The target was a CARD domain-containing protein from Mytilus.

Target sequence: MLHTHQIQLQKNYMMFVHGVDCKTDIADHLYQSDVLSTDEKEEICNSALTELESNRILYHILFWKGEDAYTHLLEALKHGEYQDVATEMEKTELSDQEIQLCQIGKYNKV

Starting nanobody, numbered sequentially along the chain: QVQLVESGGGLVQAGGSLRLSCAASGSTSSIYGMGWYRQAPGKQRELVAAILRSGSIEYADSVKGRFTLSRDNAKNTVYLQMNSLKPEDTAVYYCNVITFGEYWGQGTQVTVSS

Predicted structure:
Amino acid sequence: MLHTHQIQLQKNYMMFVHGVDCKTDIADHLYQSDVLSTDEKEEICNSALTELESNRILYHILFWKGEDAYTHLLEALKHGEYQDVATEMEKTELSDQEIQLCQIGKYNKV
Amino acid sequence: QVQLVESGGGLVQAGGSLRLSCAASGSTSSIYGMGWYRQAPGKQRELVAAILRSGSIEYADSVKGRFTLSRDNAKNTVYLQMNSLKPEDTAVYYCNVITFGEYWGQGTQVTVSS
């Protein structure tokens, strides 16, 4: 995931993990788009996990995926009727400092 | 914007009960989650209980079976019933409401004496 996308996702962390049930169509869509491996989808969809635990696992997996992962996440959210979450994530702005840190590769997770 | 009104904290003896209340008002059409966090002196803020957008309720392991979170959707209010209180439950309890942004209450002190 691009550093700019990582910041957008991190700024929406609480909304994402509380507002999305990833065990629904989200994990299936991300598997179909090759963002998730079979093992990763099985981990997320494990019936022993709570919804919050599954969402946190998905967040951590996605954070380190390839540069198209955020675009696929937004598509999965829109398909799964989480269009309001996708819209809020898309419109999330970075500060000038955050943009500059991404351009020079010095952004750290806050 | 969202305004939060917290109530119900105080001092109680071990084994006692308290009920916390948090009412959300204002721009509440898109609530993604509501719940309670706590912070004891010298510790990080930790989740106590949350109700997710789906209606699922999650508890910290340390409070499971003793605390009950409930929601009155008509009033956008969450209640935390805290039973069998222990001294280690002593903390400032913060209401948390998640919409487009994240909103926190002012904090309510809960003190459990031995």
């Amino acid at each position: 995931m691009l550093h700019t996308h990582q910041i957008q996702l991190q700024k929406n962390y609480m909304m994402f993990v509380h507002g999305v049930d990833c065990k629904t169509d989200i994990a299936d869509h991300l598997y179909q788009s090759d963002v998730l491996s079979t093992d990763e989808k099985e981990e997320i969809c494990n019936s022993a996990l709570t919804e919050l635990e599954s969402n946190r696992i998905l967040y951590h997996i996605l954070f380190w995926k390839g540069e198209d992962a955020y675009t696929h996440l937004l598509e999965a959210l829109k398909h799964g009727e989480y269009q309001d979450v996708a819209t809020e994530m898309e419109k999330t702005e970075l500060s000038d400092q955050e943009i500059q840190l991404c351009q020079i590769g010095k952004y750290n997770k806050v | 914007q969202v305004q939060l009104v917290e109530s119900g904290g105080g001092l109680v003896q071990a084994g006692g009960s308290l009920r916390l209340s948090c009412a959300a008002s204002g721009s509440t059409s898109s609530i993604y989650g509501m719940g309670w966090y706590r912070q004891a002196p010298g510790k990080q803020r930790e989740l106590v209980a949350a109700i997710l957008r789906s209606g699922s309720i999650e508890y910290a392991d340390s409070v499971k079976g003793r605390f009950t979170l409930s929601r009155d959707n008509a009033k956008n209010t969450v209640y935390l019933q805290m039973n069998s209180l222990k001294p280690e439950d002593t903390a400032v309890y913060y209401c948390n409401v998640i919409t487009f942004g994240e909103y926190w209450g002012q904090g309510t002190q809960v003190t459990v004496s031995s």

All structures and changes in binding described here were computed, not measured.

The first mutant combined L52->E in CDR2 with I98->L in CDR3, and it was predicted to bind far less strongly than the starting design. The binder's L52 had rested against target H18, E51 and L52, and its I98 against target M14 and M15. The mutant could not be placed reliably on the target. A carboxylate next to target E51 was a plausible cause, but the effects of the two edits could not be separated. The starting design remained the template, the best design so far and the base for further edits.

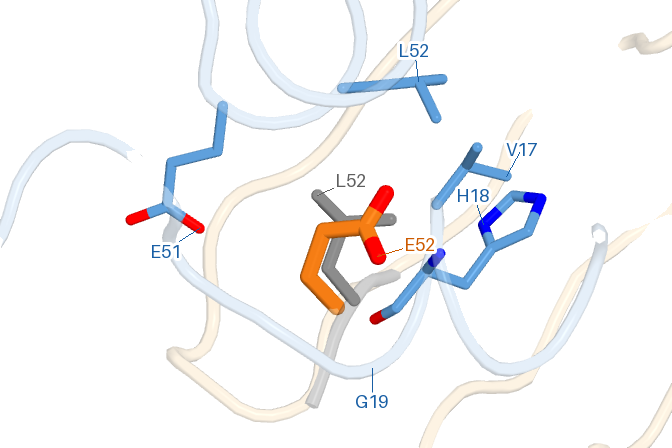
L52->E among target V17, H18, G19, E51 and L52, with the old side chain in gray, the new one in orange and target residues in blue. These views use one predicted model apiece and draw its polar contacts as dashes; the text counts only contacts that most of the models share.

The CDR3 pair F100->Y and E102->D was annotated as affinity-enhancing in the prediction. The ring at binder position 100 lay against target E88 with or without the added hydroxyl, and the acid at 102 still touched target M14 after losing a methylene group. These unchanged contacts did not explain the gain or show which edit produced it. Both edits went into the template.

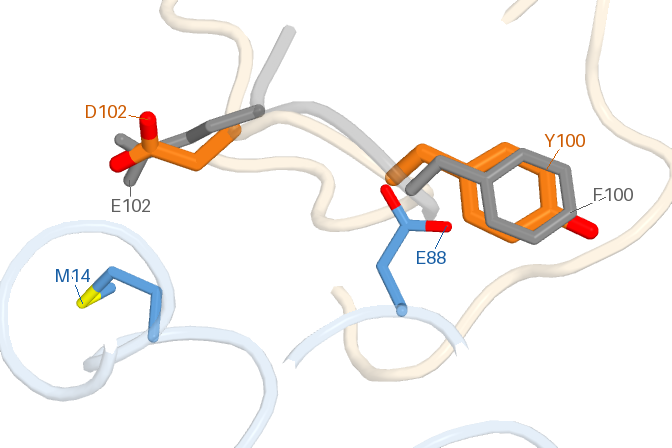
F100->Y and E102->D with target M14 and E88.

Modeled next were R53->Y and E58->L, both in CDR2, and they appeared to impair binding severely. Binder R53 had formed a salt bridge with target D84, lain against G19 and shared a backbone hydrogen bond with H18. Binder E58 had hydrogen-bonded to target T50 and to the backbone of target E51 and L52. No dependable binding arrangement emerged for the mutant. Tyrosine lacks the positive charge and leucine's side chain cannot accept hydrogen bonds, so either edit could have done the damage. Neither was kept.

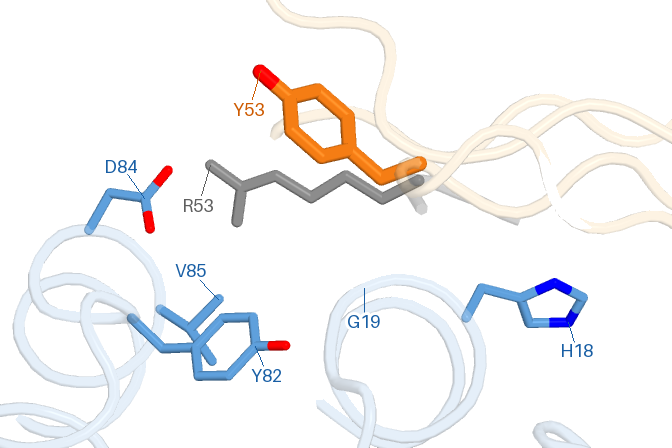
R53->Y laid onto the earlier design's pose, with target H18, G19, Y82, D84 and V85.

The mutant with S30->R in CDR1 and D102->N in CDR3 seemed, by computation, to bind more strongly than the template. Binder S30 had made no lasting contact, whereas the longer, positively charged arginine reached target D84 and formed a salt bridge. N102 touched target M14 as the aspartate had, but without a negative charge. Either the new ion pair or a neutral group beside the methionine might have helped, and the two edits were carried forward together.

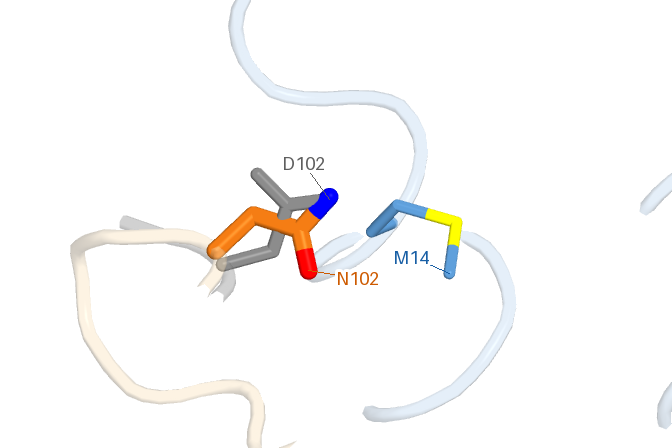
D102->N beside target M14.

For L52->Y in CDR2, the predicted effect was strongly affinity-reducing. The binder's leucine had sat among target H18, E51 and L52, and with tyrosine in its place the model found no trustworthy complex. Because this edit came alone, it showed that the position was sensitive in its own right. The space probably suited a branched aliphatic side chain better than a longer, rigid ring with a polar tip. The template kept its leucine.

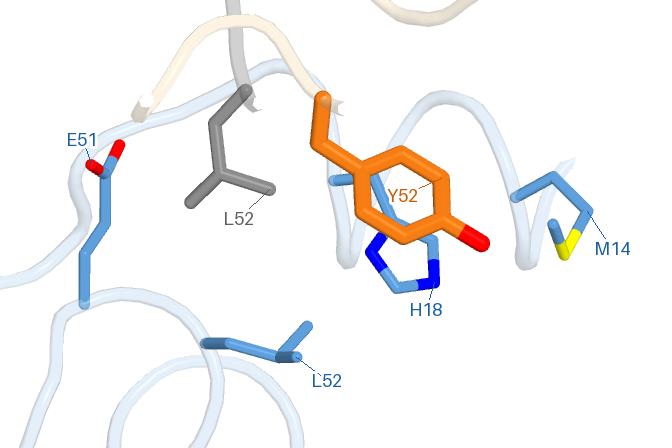
Binder L52->Y with target M14, H18, E51 and L52.

When E58->N in CDR2 was modeled, it appeared to impair binding. Asparagine preserved the hydrogen bond to target T50 and the close contact with target T50 and L52. However, the bonds to the backbone of target E51 and L52 disappeared, as did the one from binder S56 to target E51. Backbone NH groups are good partners for a carboxylate, and the shorter, neutral amide probably could not engage them in the same way. The edit was dropped.

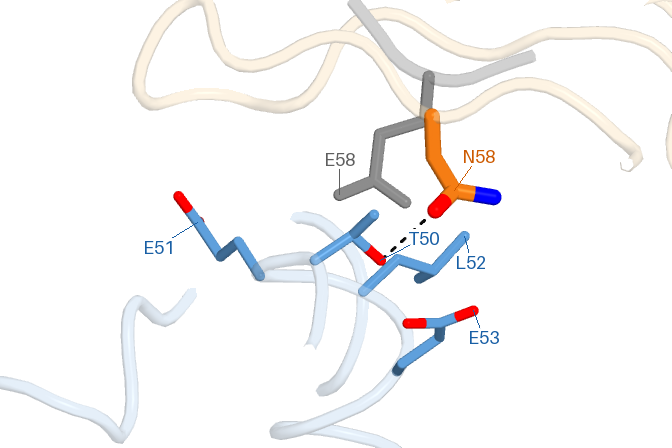
E58->N with target T50, E51, L52 and E53.

A mutant carrying G33->N in CDR1 and R53->K in CDR2 was expected to bind much less strongly than the template. Binder G33 had only grazed target H18, while R53 had hydrogen-bonded to the backbone of target H18 and G19 and paired with D84. The mutant's position on the target was too uncertain to read contacts from. Asparagine may have crowded a spot where glycine had fitted, or lysine may have been unable to match arginine's hydrogen bonding despite keeping the charge. The template did not change.

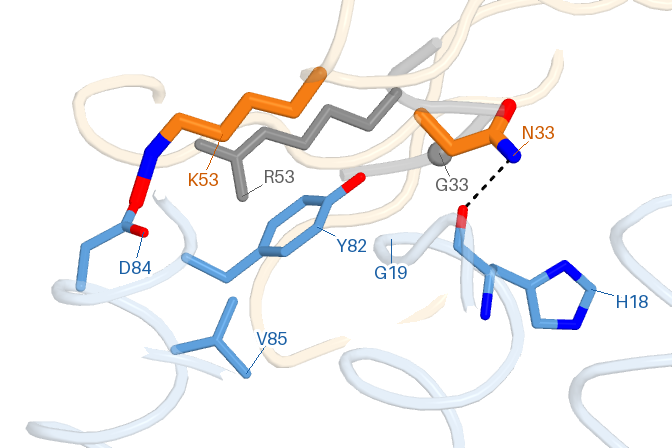
R53->K and G33->N with target H18, G19, Y82, D84 and V85.

The computed annotation for S54->K in CDR2 was sharply affinity-reducing. The binder's serine had donated a hydrogen bond to target E51, and the lysine instead formed a salt bridge with target E81. The new ion pair evidently did not make up for the change. One likely reason was that a long, flexible, charged side chain is costly to immobilize and strip of water, whereas the small hydroxyl had already been close to its partner. Serine was retained.

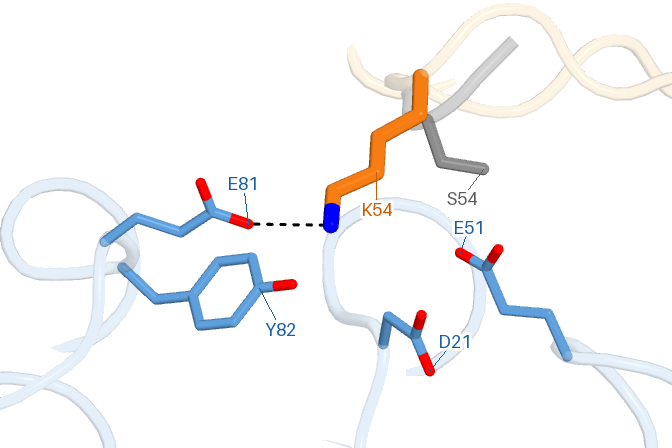
S54->K with target D21, E51, E81 and Y82.

In the model, R30->H in CDR1 appeared to leave binding about where it was. Histidine gave up the salt bridge with target D84 and found no stable partner, and binder R53 also lost its hydrogen bond to the backbone of target G19. Both interactions therefore seemed dispensable in this template, which argued against crediting the earlier gain to the R30 salt bridge alone. With no improvement from the edit, R30 stayed.

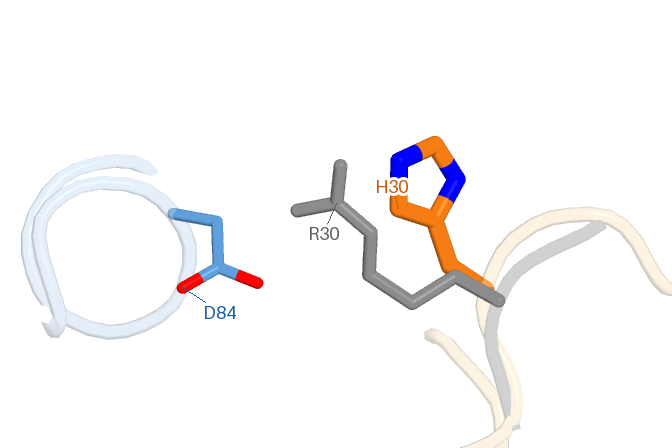
R30->H near target D84.

The R53->M mutant, edited in CDR2, was predicted to bind far more weakly than the template. Methionine kept the backbone-to-backbone bond with target H18 and still lay against G19, but it lost the salt bridge with D84 and the hydrogen bond to the G19 backbone. A new bond from binder Y37 to target H18 did not compensate. Since the G19 bond had vanished harmlessly in the previous mutant, the charge pairing with D84 was the likelier loss to matter. Arginine remained in the template.

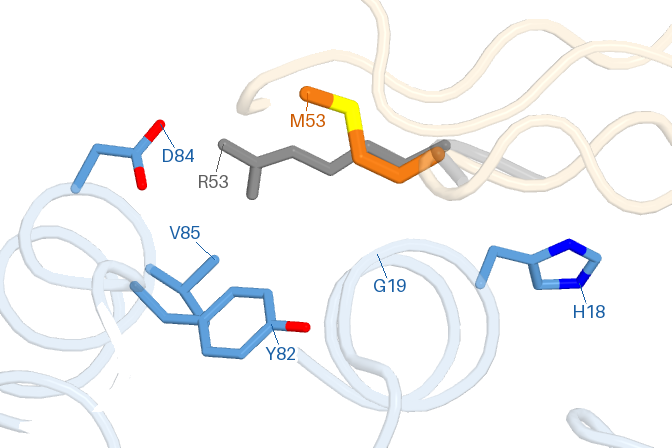
R53->M with target H18, G19, Y82, D84 and V85.

Y100->F, a return to the starting residue in CDR3, was computed to be affinity-neutral. Both rings leaned on target E88, so the hydroxyl seemed to add little. This suggested that E102->D had supplied the gain in the earlier CDR3 pair, although the template had changed in between and the comparison was indirect. Y100 was left in place.

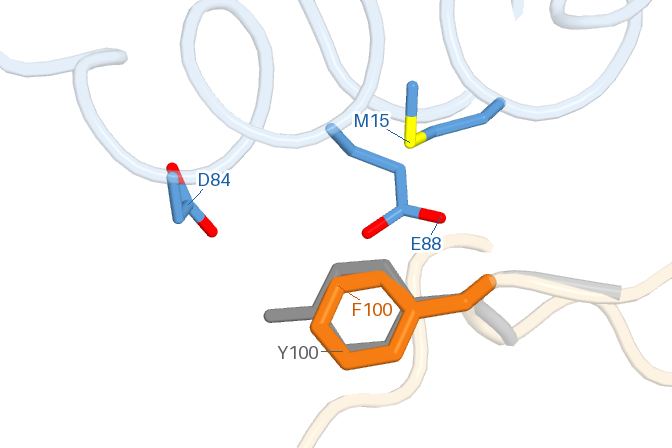
Y100->F with target M15, D84 and E88.

The charge reversal E58->R in CDR2 was then modeled, and it appeared to impair binding greatly. The glutamate had fitted against target T50 and L52 while bonding to T50 and the adjoining backbone. With arginine, no credible bound structure was obtained. Its side chain donates hydrogen bonds where this site apparently needed an acceptor, a reading consistent with the milder loss from asparagine, which can still accept them. The edit was discarded.

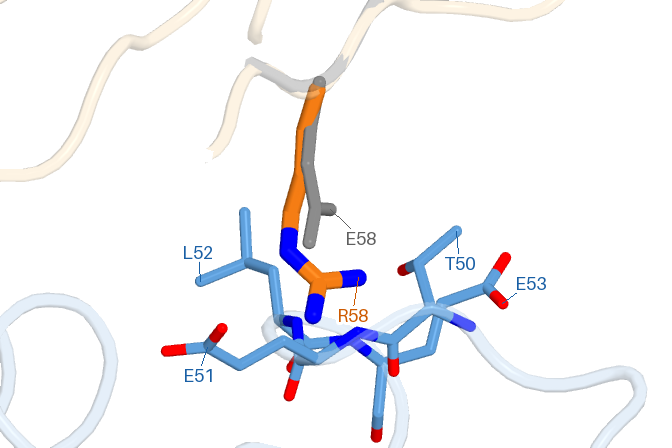
E58->R laid onto the earlier design's pose, with target T50, E51, L52 and E53.

It seemed from the prediction that the L52->G mutant bound much less strongly than the template. Without a side chain, this CDR2 position only brushed target H18 and L52, and nearby contacts shifted. Binder S56 touched target E51 without bonding to it, and binder E58 left target T50, pairing with target R56 but also approaching the like-charged E53. The leucine had probably both filled space and kept the loop's polar groups aligned with their partners. It stayed in the template.

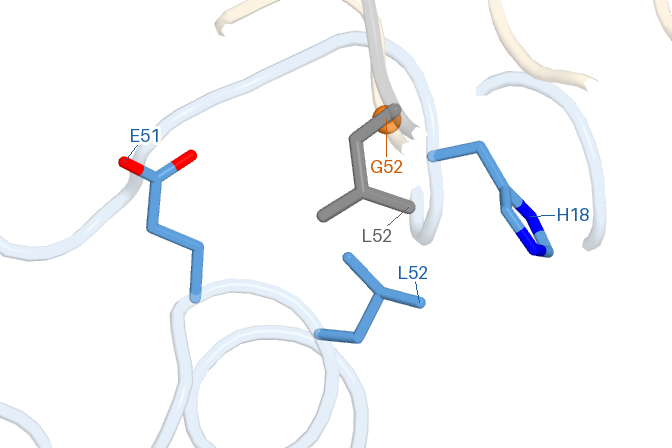
Binder L52->G with target H18, E51 and L52.

The prediction classed Y32->F in CDR1 as affinity-enhancing. The tyrosine had covered target M15, G19 and V85 and hydrogen-bonded to D84. Phenylalanine covered the same patch and rested against D84 with no hydrogen bond. The hydroxyl may have cost more to remove from water than its bond returned, especially as binder R30 and R53 already offered partners to that aspartate. F32 became part of the template.

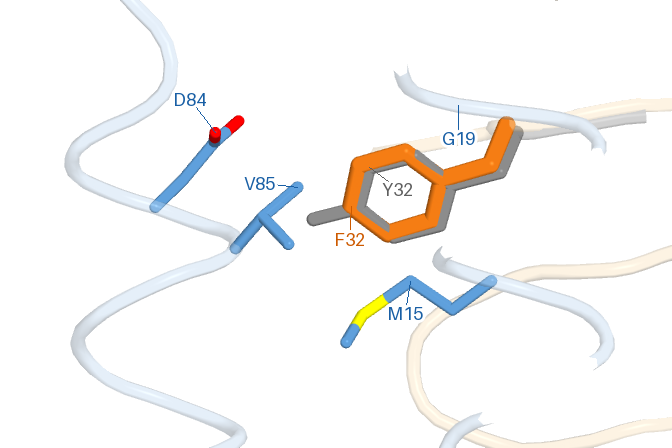
Y32->F with target M15, G19, D84 and V85.

Modeled on this new template, R30->Y in CDR1 appeared to weaken binding. The arginine had by now been lying against target D84 as well as forming a salt bridge with it, and tyrosine made no persistent contact. Histidine had lost the bridge without a penalty, so that loss alone was an incomplete explanation. R30 may have mattered more alongside F32, or the larger ring may have been less well tolerated. R30 was kept.

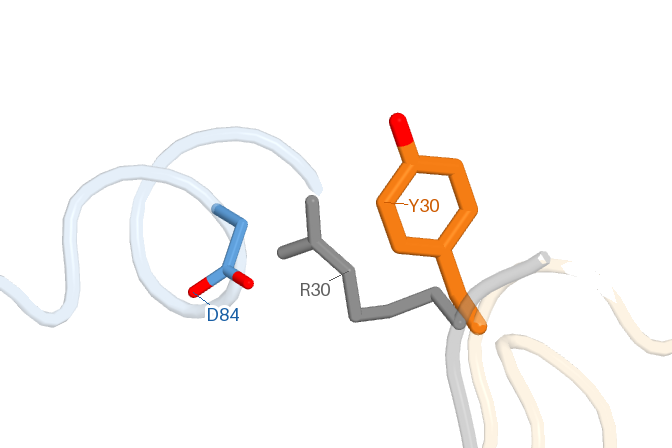
R30->Y near target D84.

The mutant with L52->F and E58->G, both in CDR2, was computed to bind far less strongly than the template. It put a bulky ring where leucine had met target H18, E51 and L52, and it removed the carboxylate that had held T50 and the neighboring backbone. The model could not settle on a convincing complex. Single edits had already shown both positions to be sensitive, so neither could take the blame alone, and neither edit was adopted.

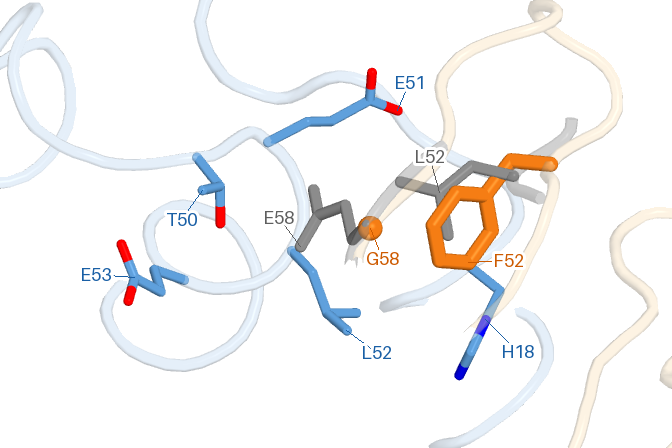
L52->F and E58->G laid onto the earlier design's pose, with target H18, T50, E51, L52 and E53.

For F32->Y in CDR1 with R53->A in CDR2, the predicted effect was a large reduction in affinity. Y32 regained its hydrogen bond to target D84. A53 kept the backbone bond with target H18 and the contact with G19, but lost the D84 salt bridge and the bond to the G19 backbone. Binder R30 also stopped resting against D84. Both edits probably contributed, since tyrosine had been the poorer residue at 32 and methionine at 53 had suffered similar losses. The template stood.

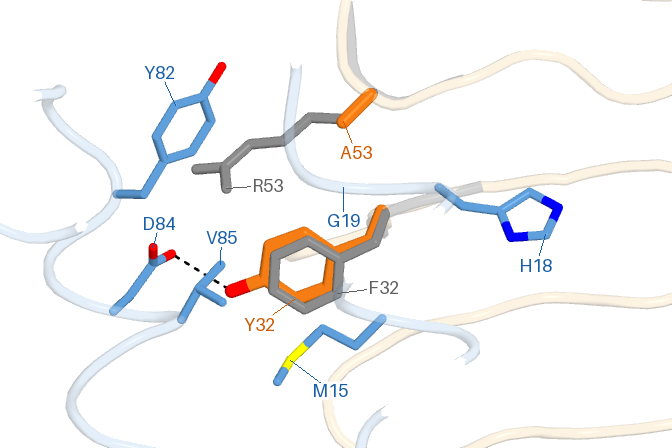
F32->Y and R53->A with target M15, H18, G19, Y82, D84 and V85.

The best design overall differed from the start by S30->R, Y32->F, F100->Y and E102->N. It was predicted to bind far better than the starting nanobody, and its interface was modeled with confidence.

Final sequence: QVQLVESGGGLVQAGGSLRLSCAASGSTSRIFGMGWYRQAPGKQRELVAAILRSGSIEYADSVKGRFTLSRDNAKNTVYLQMNSLKPEDTAVYYCNVITYGNYWGQGTQVTVSS

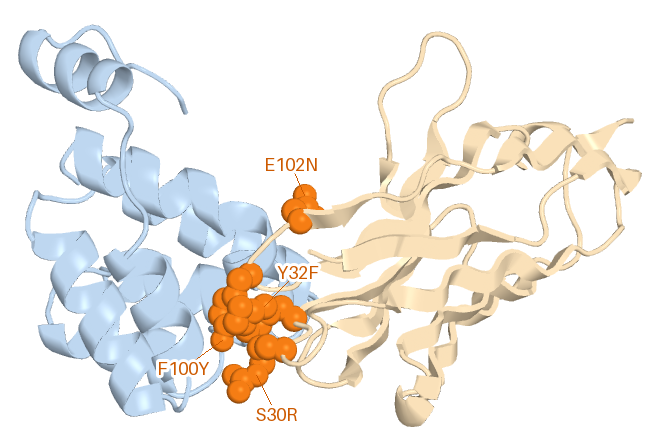
The whole final complex, with the target in pale blue, the binder in pale orange and the side chains that differ from the start as orange spheres.

The predictions favored a binder anchored by CDR2. Position 52 did best as leucine, a medium-sized aliphatic side chain against target H18, E51 and L52. Position 53 called for arginine paired with target D84, and position 58 for glutamate bonded to target T50 and the backbone just after it. Small hydroxyls at 54 and 56 served target E51, although 56 was never edited. In CDR1, phenylalanine was preferred to tyrosine at 32, over target M15, G19 and V85, while arginine at 30 did better than tyrosine and about as well as histidine. In CDR3, I98 lay against target M14, M15 and H18 but was never varied alone, and either phenylalanine or tyrosine served at 100. Aspartate and then asparagine at 102, beside target M14, each accompanied a gain, though only in paired edits.

The predictions disfavored an aromatic ring or glycine at binder position 52, an uncharged residue at 53, lysine at 54, and a shortened, neutral or positive side chain at 58. They also gave no reason to add polar contacts for their own sake: a new salt bridge from position 54 came with a large loss in predicted binding, and removing a hydrogen bond at position 32 came with a gain.